A tyrosine on one of the strands of a Chitophaga-family sheet would be an anchor for many kinds of side chain, since its ring can pack and its hydroxyl can hydrogen-bond. One such tyrosine lies in the site examined here, on a lipid-binding hydrolase from Chitinophaga. All structures and binding outcomes below come from computation, not experiment.

Target sequence: MKKLAVLLFAVTAFTVACKKDDKNDTNPAAIGGSYTIEGKTYAADYAYWTGRDGLVITNKPQAPEYIENSVQISVDSLYFSDTFTYMGRSNINYDKKKNFFGSYVRYTASGVYGEGTEITNLSAGTLNVNRNNEIYTIKFNITVAGRPIQGTYVGRVEGKKYE

Starting minibinder, 83 residues: MELIYKKEIKSGKLKVIAEAYIVENTEDGVSAAIKVKIFKDGKLIKIDPYPAANYDNLEEAIKDIKKRADKKAKEVIEYLLEQ

Here is the predicted structure of the unmutated complex.
Amino acid sequence: MKKLAVLLFAVTAFTVACKKDDKNDTNPAAIGGSYTIEGKTYAADYAYWTGRDGLVITNKPQAPEYIENSVQISVDSLYFSDTFTYMGRSNINYDKKKNFFGSYVRYTASGVYGEGTEITNLSAGTLNVNRNNEIYTIKFNITVAGRPIQGTYVGRVEGKKYE
Amino acid sequence: MELIYKKEIKSGKLKVIAEAYIVENTEDGVSAAIKVKIFKDGKLIKIDPYPAANYDNLEEAIKDIKKRADKKAKEVIEYLLEQ
């Protein structure tokens, strides 16, 4: 019984076997997230969603005065699908159940507070959303201002607390 | 990005300015965002940018982001005064 491996899944027996369904699949990784742009990876352990902001994944918990690094993906609902692709809303084929339409990204390459770079102009990408109870596993690969950005987030997705 | 509005609130040694920007304005819609600048004793000590909000058109974006800037400035100055 290999592959199959599964052994690990148990070999014991390779019994692993064990399931039925199968869901074994997805035990999310440790809670938290990150994104990578231009070869540097930024922590992004918090997420929220609202109708106007879309999905926002950030490096700090929500607070009145501070958001330093973030990736925003303008998706109409995280519940409509488990896979979304970029399409501009003016396209006659735009479908909020399949598409997201915008992104705004901030990152601070110097690590100095206040010296962040902000970019827009989403031109391509995918967003994958898996949910198990209230824990989301989110993965994205987008191109913003001509720059590829990849990221993941595992955790809860809150409502917005501050303006 | 184009700056379209500022809201300033002073209290004692603190000054908070919430600046509203139009971030994107295309046929796909409009996005707008706020940056907050915090001054203490006349010296800029912090700049807090916030993620963009999405709107269907420019008039809606300008109206709403100005209201958000007003509210954000109050929210921040009150938080700072409680520290």

The binder initially meets target strand residues such as Y104 and E118, along with the neighbouring loops. Each step alters the working design, the best so far. Residues belong to the binder unless marked as the target's.

Step 1 makes N54E and E60N, and the variant is predicted to bind much more weakly. N54, on strand 5, hydrogen-bonds to target S74 and the target R52 backbone, while helix residue E60 forms a salt bridge with that arginine. The variant cannot be placed reliably, so neither change can be singled out.

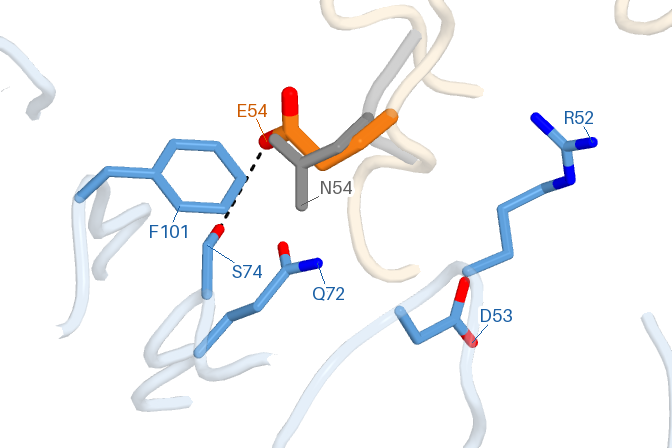
N54E beside target R52, S74 and F101, with the old side chain gray, the new one orange and target residues blue. Here and below, any dashes link polar atoms that lie close in one sampled model; the text goes by what most predictions agree on, which may be fewer bonds.

Step 2, N54M with E59K, is also predicted to bind much more weakly. Methionine keeps backbone bonding to target R52 but loses asparagine's side-chain hydrogen bonds and its packing against target F101. Helix position 59 has no stable contact in either form, making N54M the likelier cause.

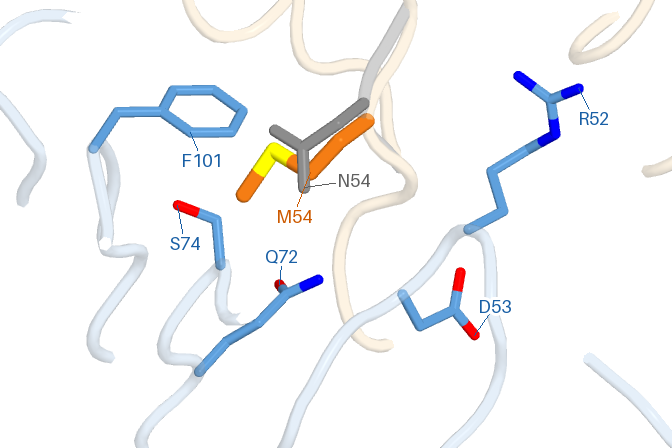
N54M beside target R52, S74 and F101.

With I38V and K46A in step 3, the design is predicted to bind more weakly. K46, on strand 4, lies against target Y66 and Y113, whereas alanine only grazes the latter. Position 38, on strand 3, makes no lasting contact either way, so the loss probably reflects removing lysine's long chain from the aromatic rings.

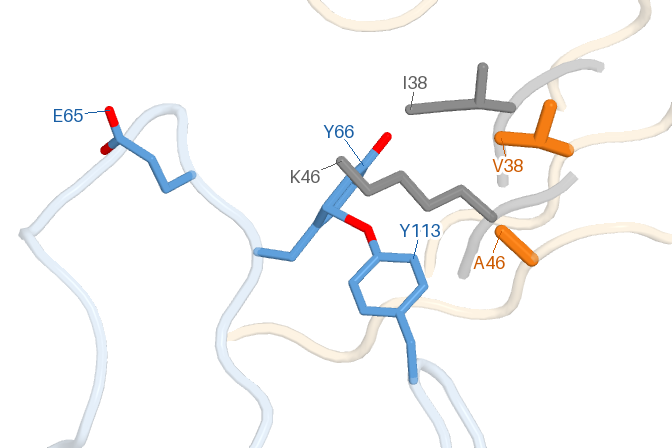
K46A and I38V near target E65, Y66 and Y113.

Step 4 introduces K46L and I47E on strand 4, giving a design predicted to bind much more weakly. The original pair packs against target Y66 and Y113 and bonds to the latter through the I47 backbone. No dependable arrangement emerges for the variant, leaving the cause unresolved.

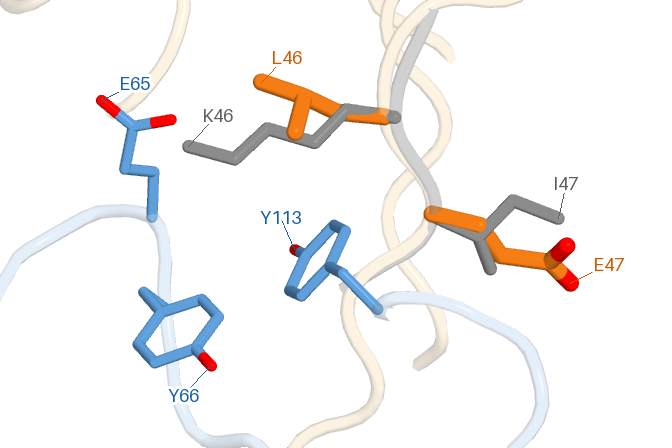
K46L and I47E, overlaid on the earlier pose, near target Y66 and Y113.

Step 5 combines E24K and D64Q and is predicted to bind far more weakly. E24, on strand 2, hydrogen-bonds to target T120 and the target N121 backbone, while helix residue D64 scarcely reaches target R52. Replacing an acceptor with a positively charged donor at 24 is a plausible cause, although the variant's placement is uncertain.

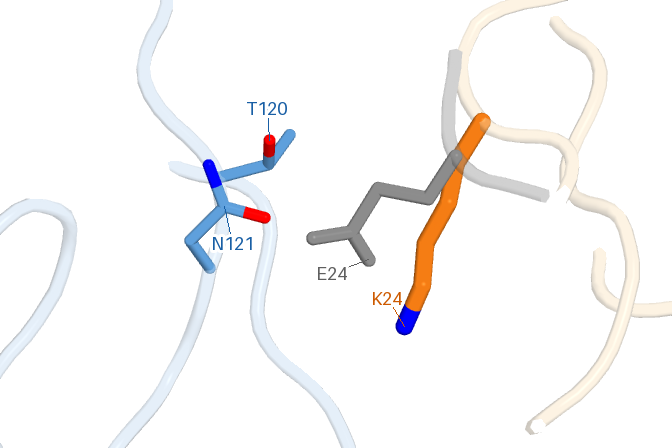
E24K beside target T120 and N121.

In step 6, V23S and E24A yield a variant predicted to bind much more weakly. V23 normally rests on target Y104 and T120. Serine offers less nonpolar surface, and alanine cannot make glutamate's side-chain bonds. Either could matter, but there is no reliable pose to check, and the starting sequence remains the working design.

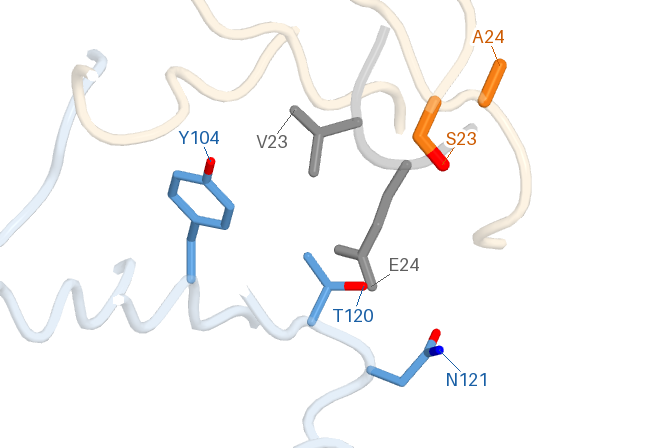
E24A and V23S, overlaid on the earlier pose, near target Y104, T120 and N121.

Step 7 makes A33R and D48N, and the result is predicted to bind much more tightly. On strand 3, alanine hardly reaches target Y104, whereas arginine packs against it and forms a salt bridge with target E118. On strand 4, N48 retains packing with target Y66 but gives up the hydrogen bond to target Y113. The new bridge may help, as may removing a negative charge beside target E65. Both changes are carried forward, despite some lost contacts at V23 and E24.

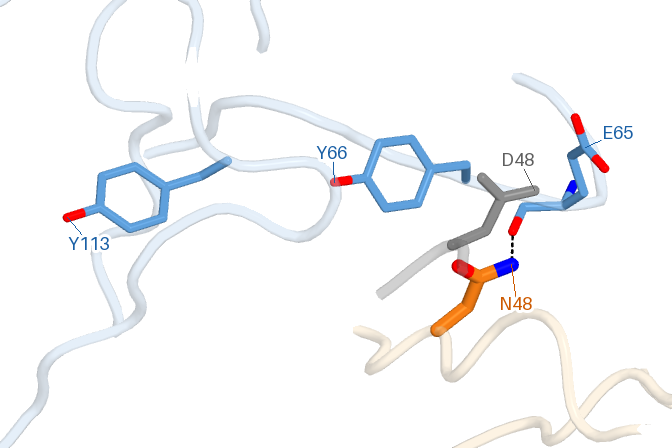
D48N beside target E65, Y66 and Y113.

Step 8, A52S with E75D, is predicted to bind much more weakly. Loop residue 52 keeps its backbone bond to target Q72 but stops packing against target Y104. In the helix, the shorter aspartate only skims target Y162 and E163, which glutamate contacts directly. Added polarity and reduced reach could both contribute.

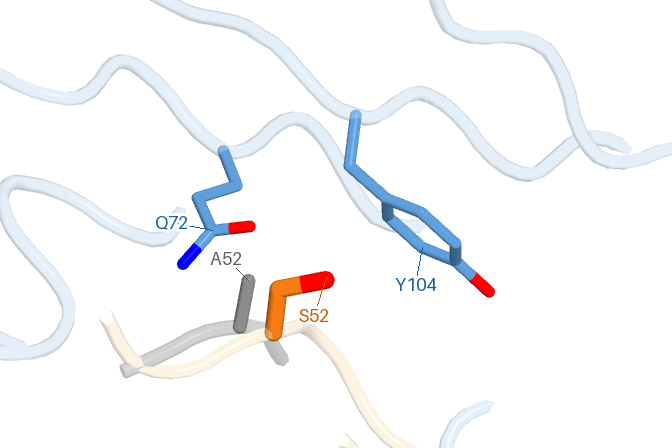
A52S beside target Q72 and Y104.

After P49S and A52V in step 9, the design is predicted to bind more tightly. S49, on strand 4, preserves packing with target R106 and adds a hydrogen bond to target E118. Valine keeps alanine's contacts and may cover target Y104 more fully. V23 and E24 also engage that tyrosine, while R33 leaves it. Both changes enter the working design, their separate effects unknown.

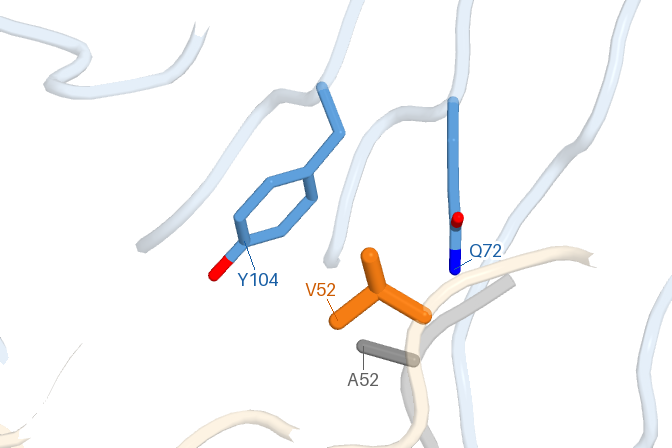
A52V beside target Q72 and Y104.

Step 10 pairs N48A with N54E, and predicted binding is essentially unchanged. Alanine loses the bond that N48 now makes to the target E65 backbone, as well as packing with target I67. E54 retains target S74 and F101 and hydrogen-bonds to target Y104, while E24 loses its bond there. Gains and losses may cancel, and neither change is kept.

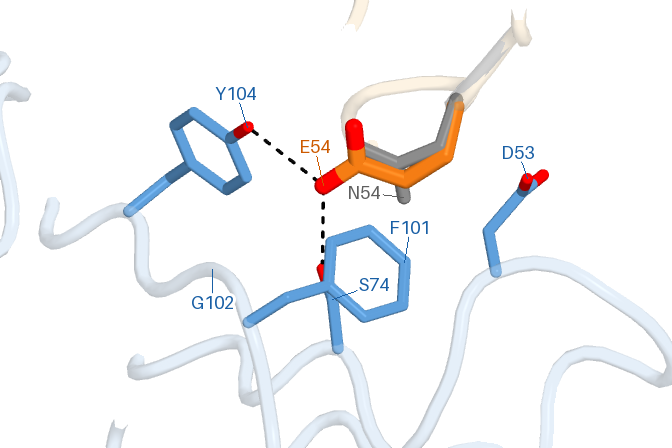
N54E among target D53, S74, F101 and Y104.

Step 11 places K72R and V76Y in the helix, and the variant is predicted to bind far more weakly. K72 packs against target E163 and bonds to its backbone, but arginine here does neither. Y76 settles against target P64, which valine only brushes, while V23 and E24 lose contacts. The added bulk may disturb how the binder sits.

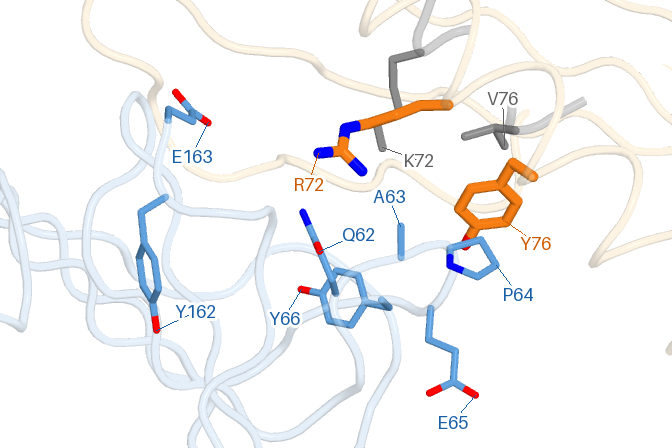
K72R and V76Y near target A63, P64 and E163.

With N48E and R68V, step 12 is predicted to bind much more weakly. Valine removes the helix's salt bridges from position 68 to target D53 and E163. E48 trades contacts with target E65, Y66 and I67 for target P64, and the binder shifts. Both changes make the binder more negative near target acids, a plausible source of the loss.

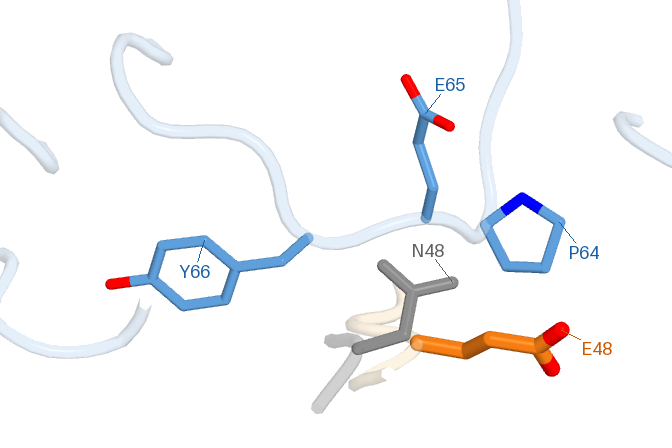
N48E near target P64, E65 and Y66, with the old binder overlaid on the new pose.

Step 13, K35H with K72R, is predicted to bind more weakly. On strand 3, the salt bridge from K35 to target E118 becomes a hydrogen bond from a mostly neutral histidine. R72 this time preserves lysine's contacts with target E163, which points toward the lost charge at 35.

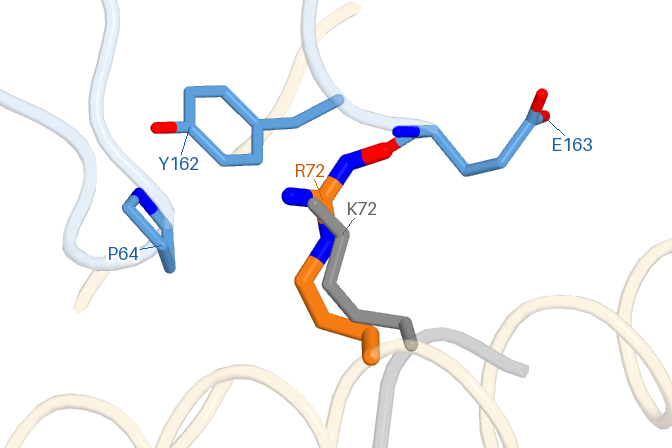
K72R beside target P64, Y162 and E163.

In step 14, V52T and N54E give a design predicted to bind much more weakly. Threonine keeps valine's contacts, but E54 lacks the bond to target S74, and V23 and E24 lose contacts with target Y104. Since N54E is tolerated alongside N48A in step 10, polarity at 52 is suspect, though that residue's own contacts do not explain the loss.

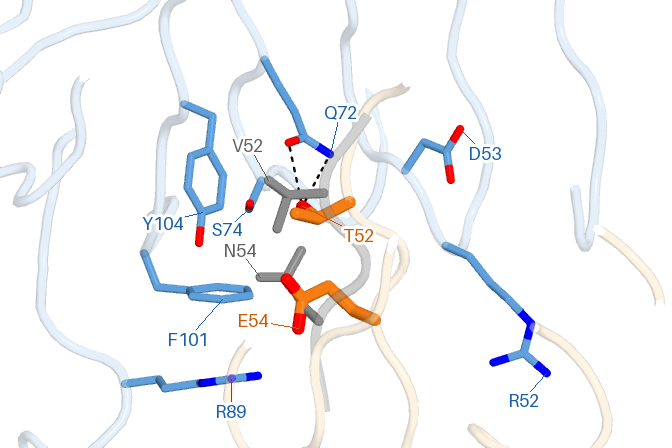
N54E and V52T among target R52, Q72, S74 and Y104.

Step 15 neutralizes two loop acids with E27Q and D28N, and the variant is predicted to bind more weakly. Both positions lose contact with target S90, although N28 still bonds to the target R89 backbone. The binder moves, and E24 leaves target Y104 and T120 to pair with target R89. The acidic loop may therefore help set the orientation.

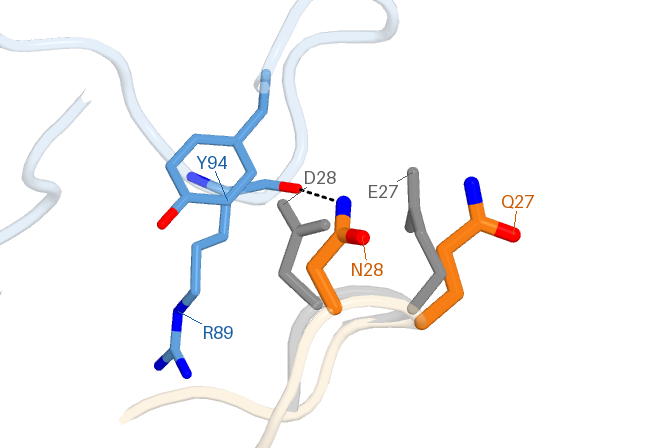
D28N and E27Q near target R89 and Y94, with the old binder overlaid on the new pose.

Step 16 makes P51Y and Y55E and is predicted to bind much more weakly. Loop residue 51 moves from target V56 to target Q72 and Y104, and E55, on strand 5, replaces a backbone bond to target R89 with a salt bridge. These gains apparently fail to offset lost contacts at V23 and E24, or the loss of proline's rigidity.

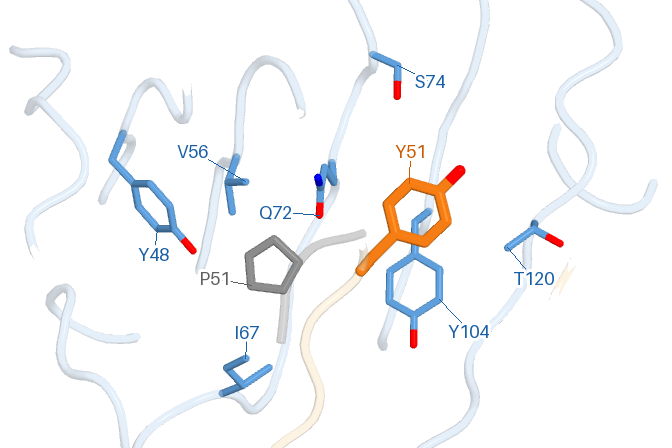
P51Y among target V56, I67, Q72 and Y104.

With Y50V and V52W in step 17, the design is predicted to bind far more weakly. In the loop, valine gives up the hydrogen bond from Y50 to the target P64 backbone and its packing with target P64 and Y66. Tryptophan keeps target Y104 and reaches target T120, possibly crowding out V23 and E24, which lose contacts there.

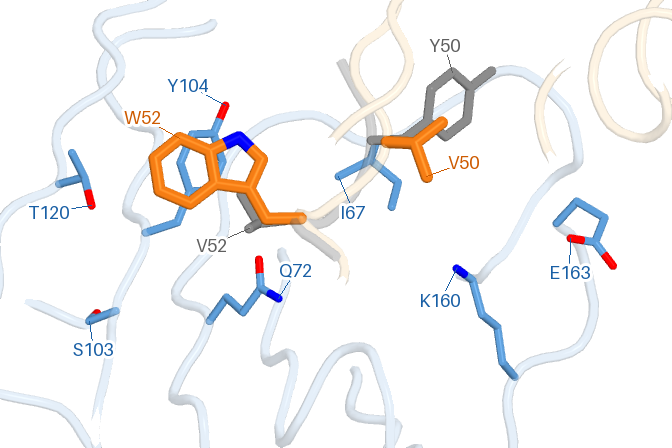
V52W and Y50V near target Q72, Y104, T120 and E163.

The best design overall is that of step 9, carrying A33R, D48N, P49S and A52V. It is predicted to bind much more tightly than the start, with a confidently modelled interface.

Final sequence: MELIYKKEIKSGKLKVIAEAYIVENTEDGVSARIKVKIFKDGKLIKINSYPVANYDNLEEAIKDIKKRADKKAKEVIEYLLEQ

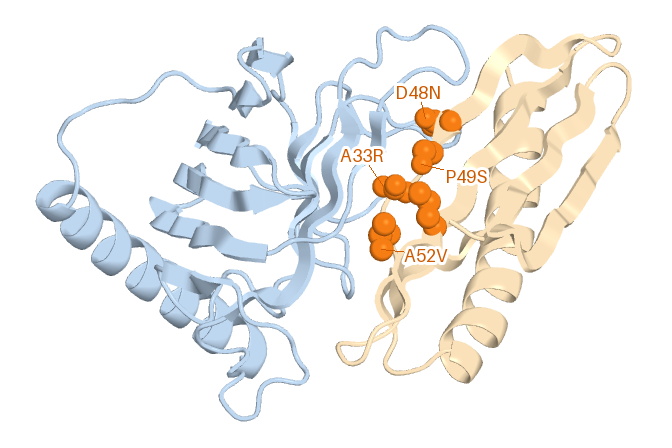
The final complex, with the target pale blue, the binder pale orange and side chains that differ from the start as orange spheres.

The predictions favor a binder that surrounds target Y104 with compact nonpolar residues at 23 and 52 and a hydrogen-bonding glutamate at 24. They favor positive charge facing the target's acids: R33 and K35, supported by S49, at target E118, and R68 and K72 around target D53 and E163. Along the target loop from P64 to I67, the preferred set is a long side chain at 46, a neutral amide at 48 and tyrosine at 50. P51 covers target V56, N54 bonds to target S74, E75 reaches the end of the target chain, and E27 and D28 meet target S90.

The predictions generally disfavor polar or very bulky residues at 52, large rings at 51 and 76, shortened contact residues, and added negative charge near target acids. New contacts tend not to compensate when V23 and E24 lose theirs, with step 7 the exception. Because every change comes paired with another, these single-position preferences remain inferences.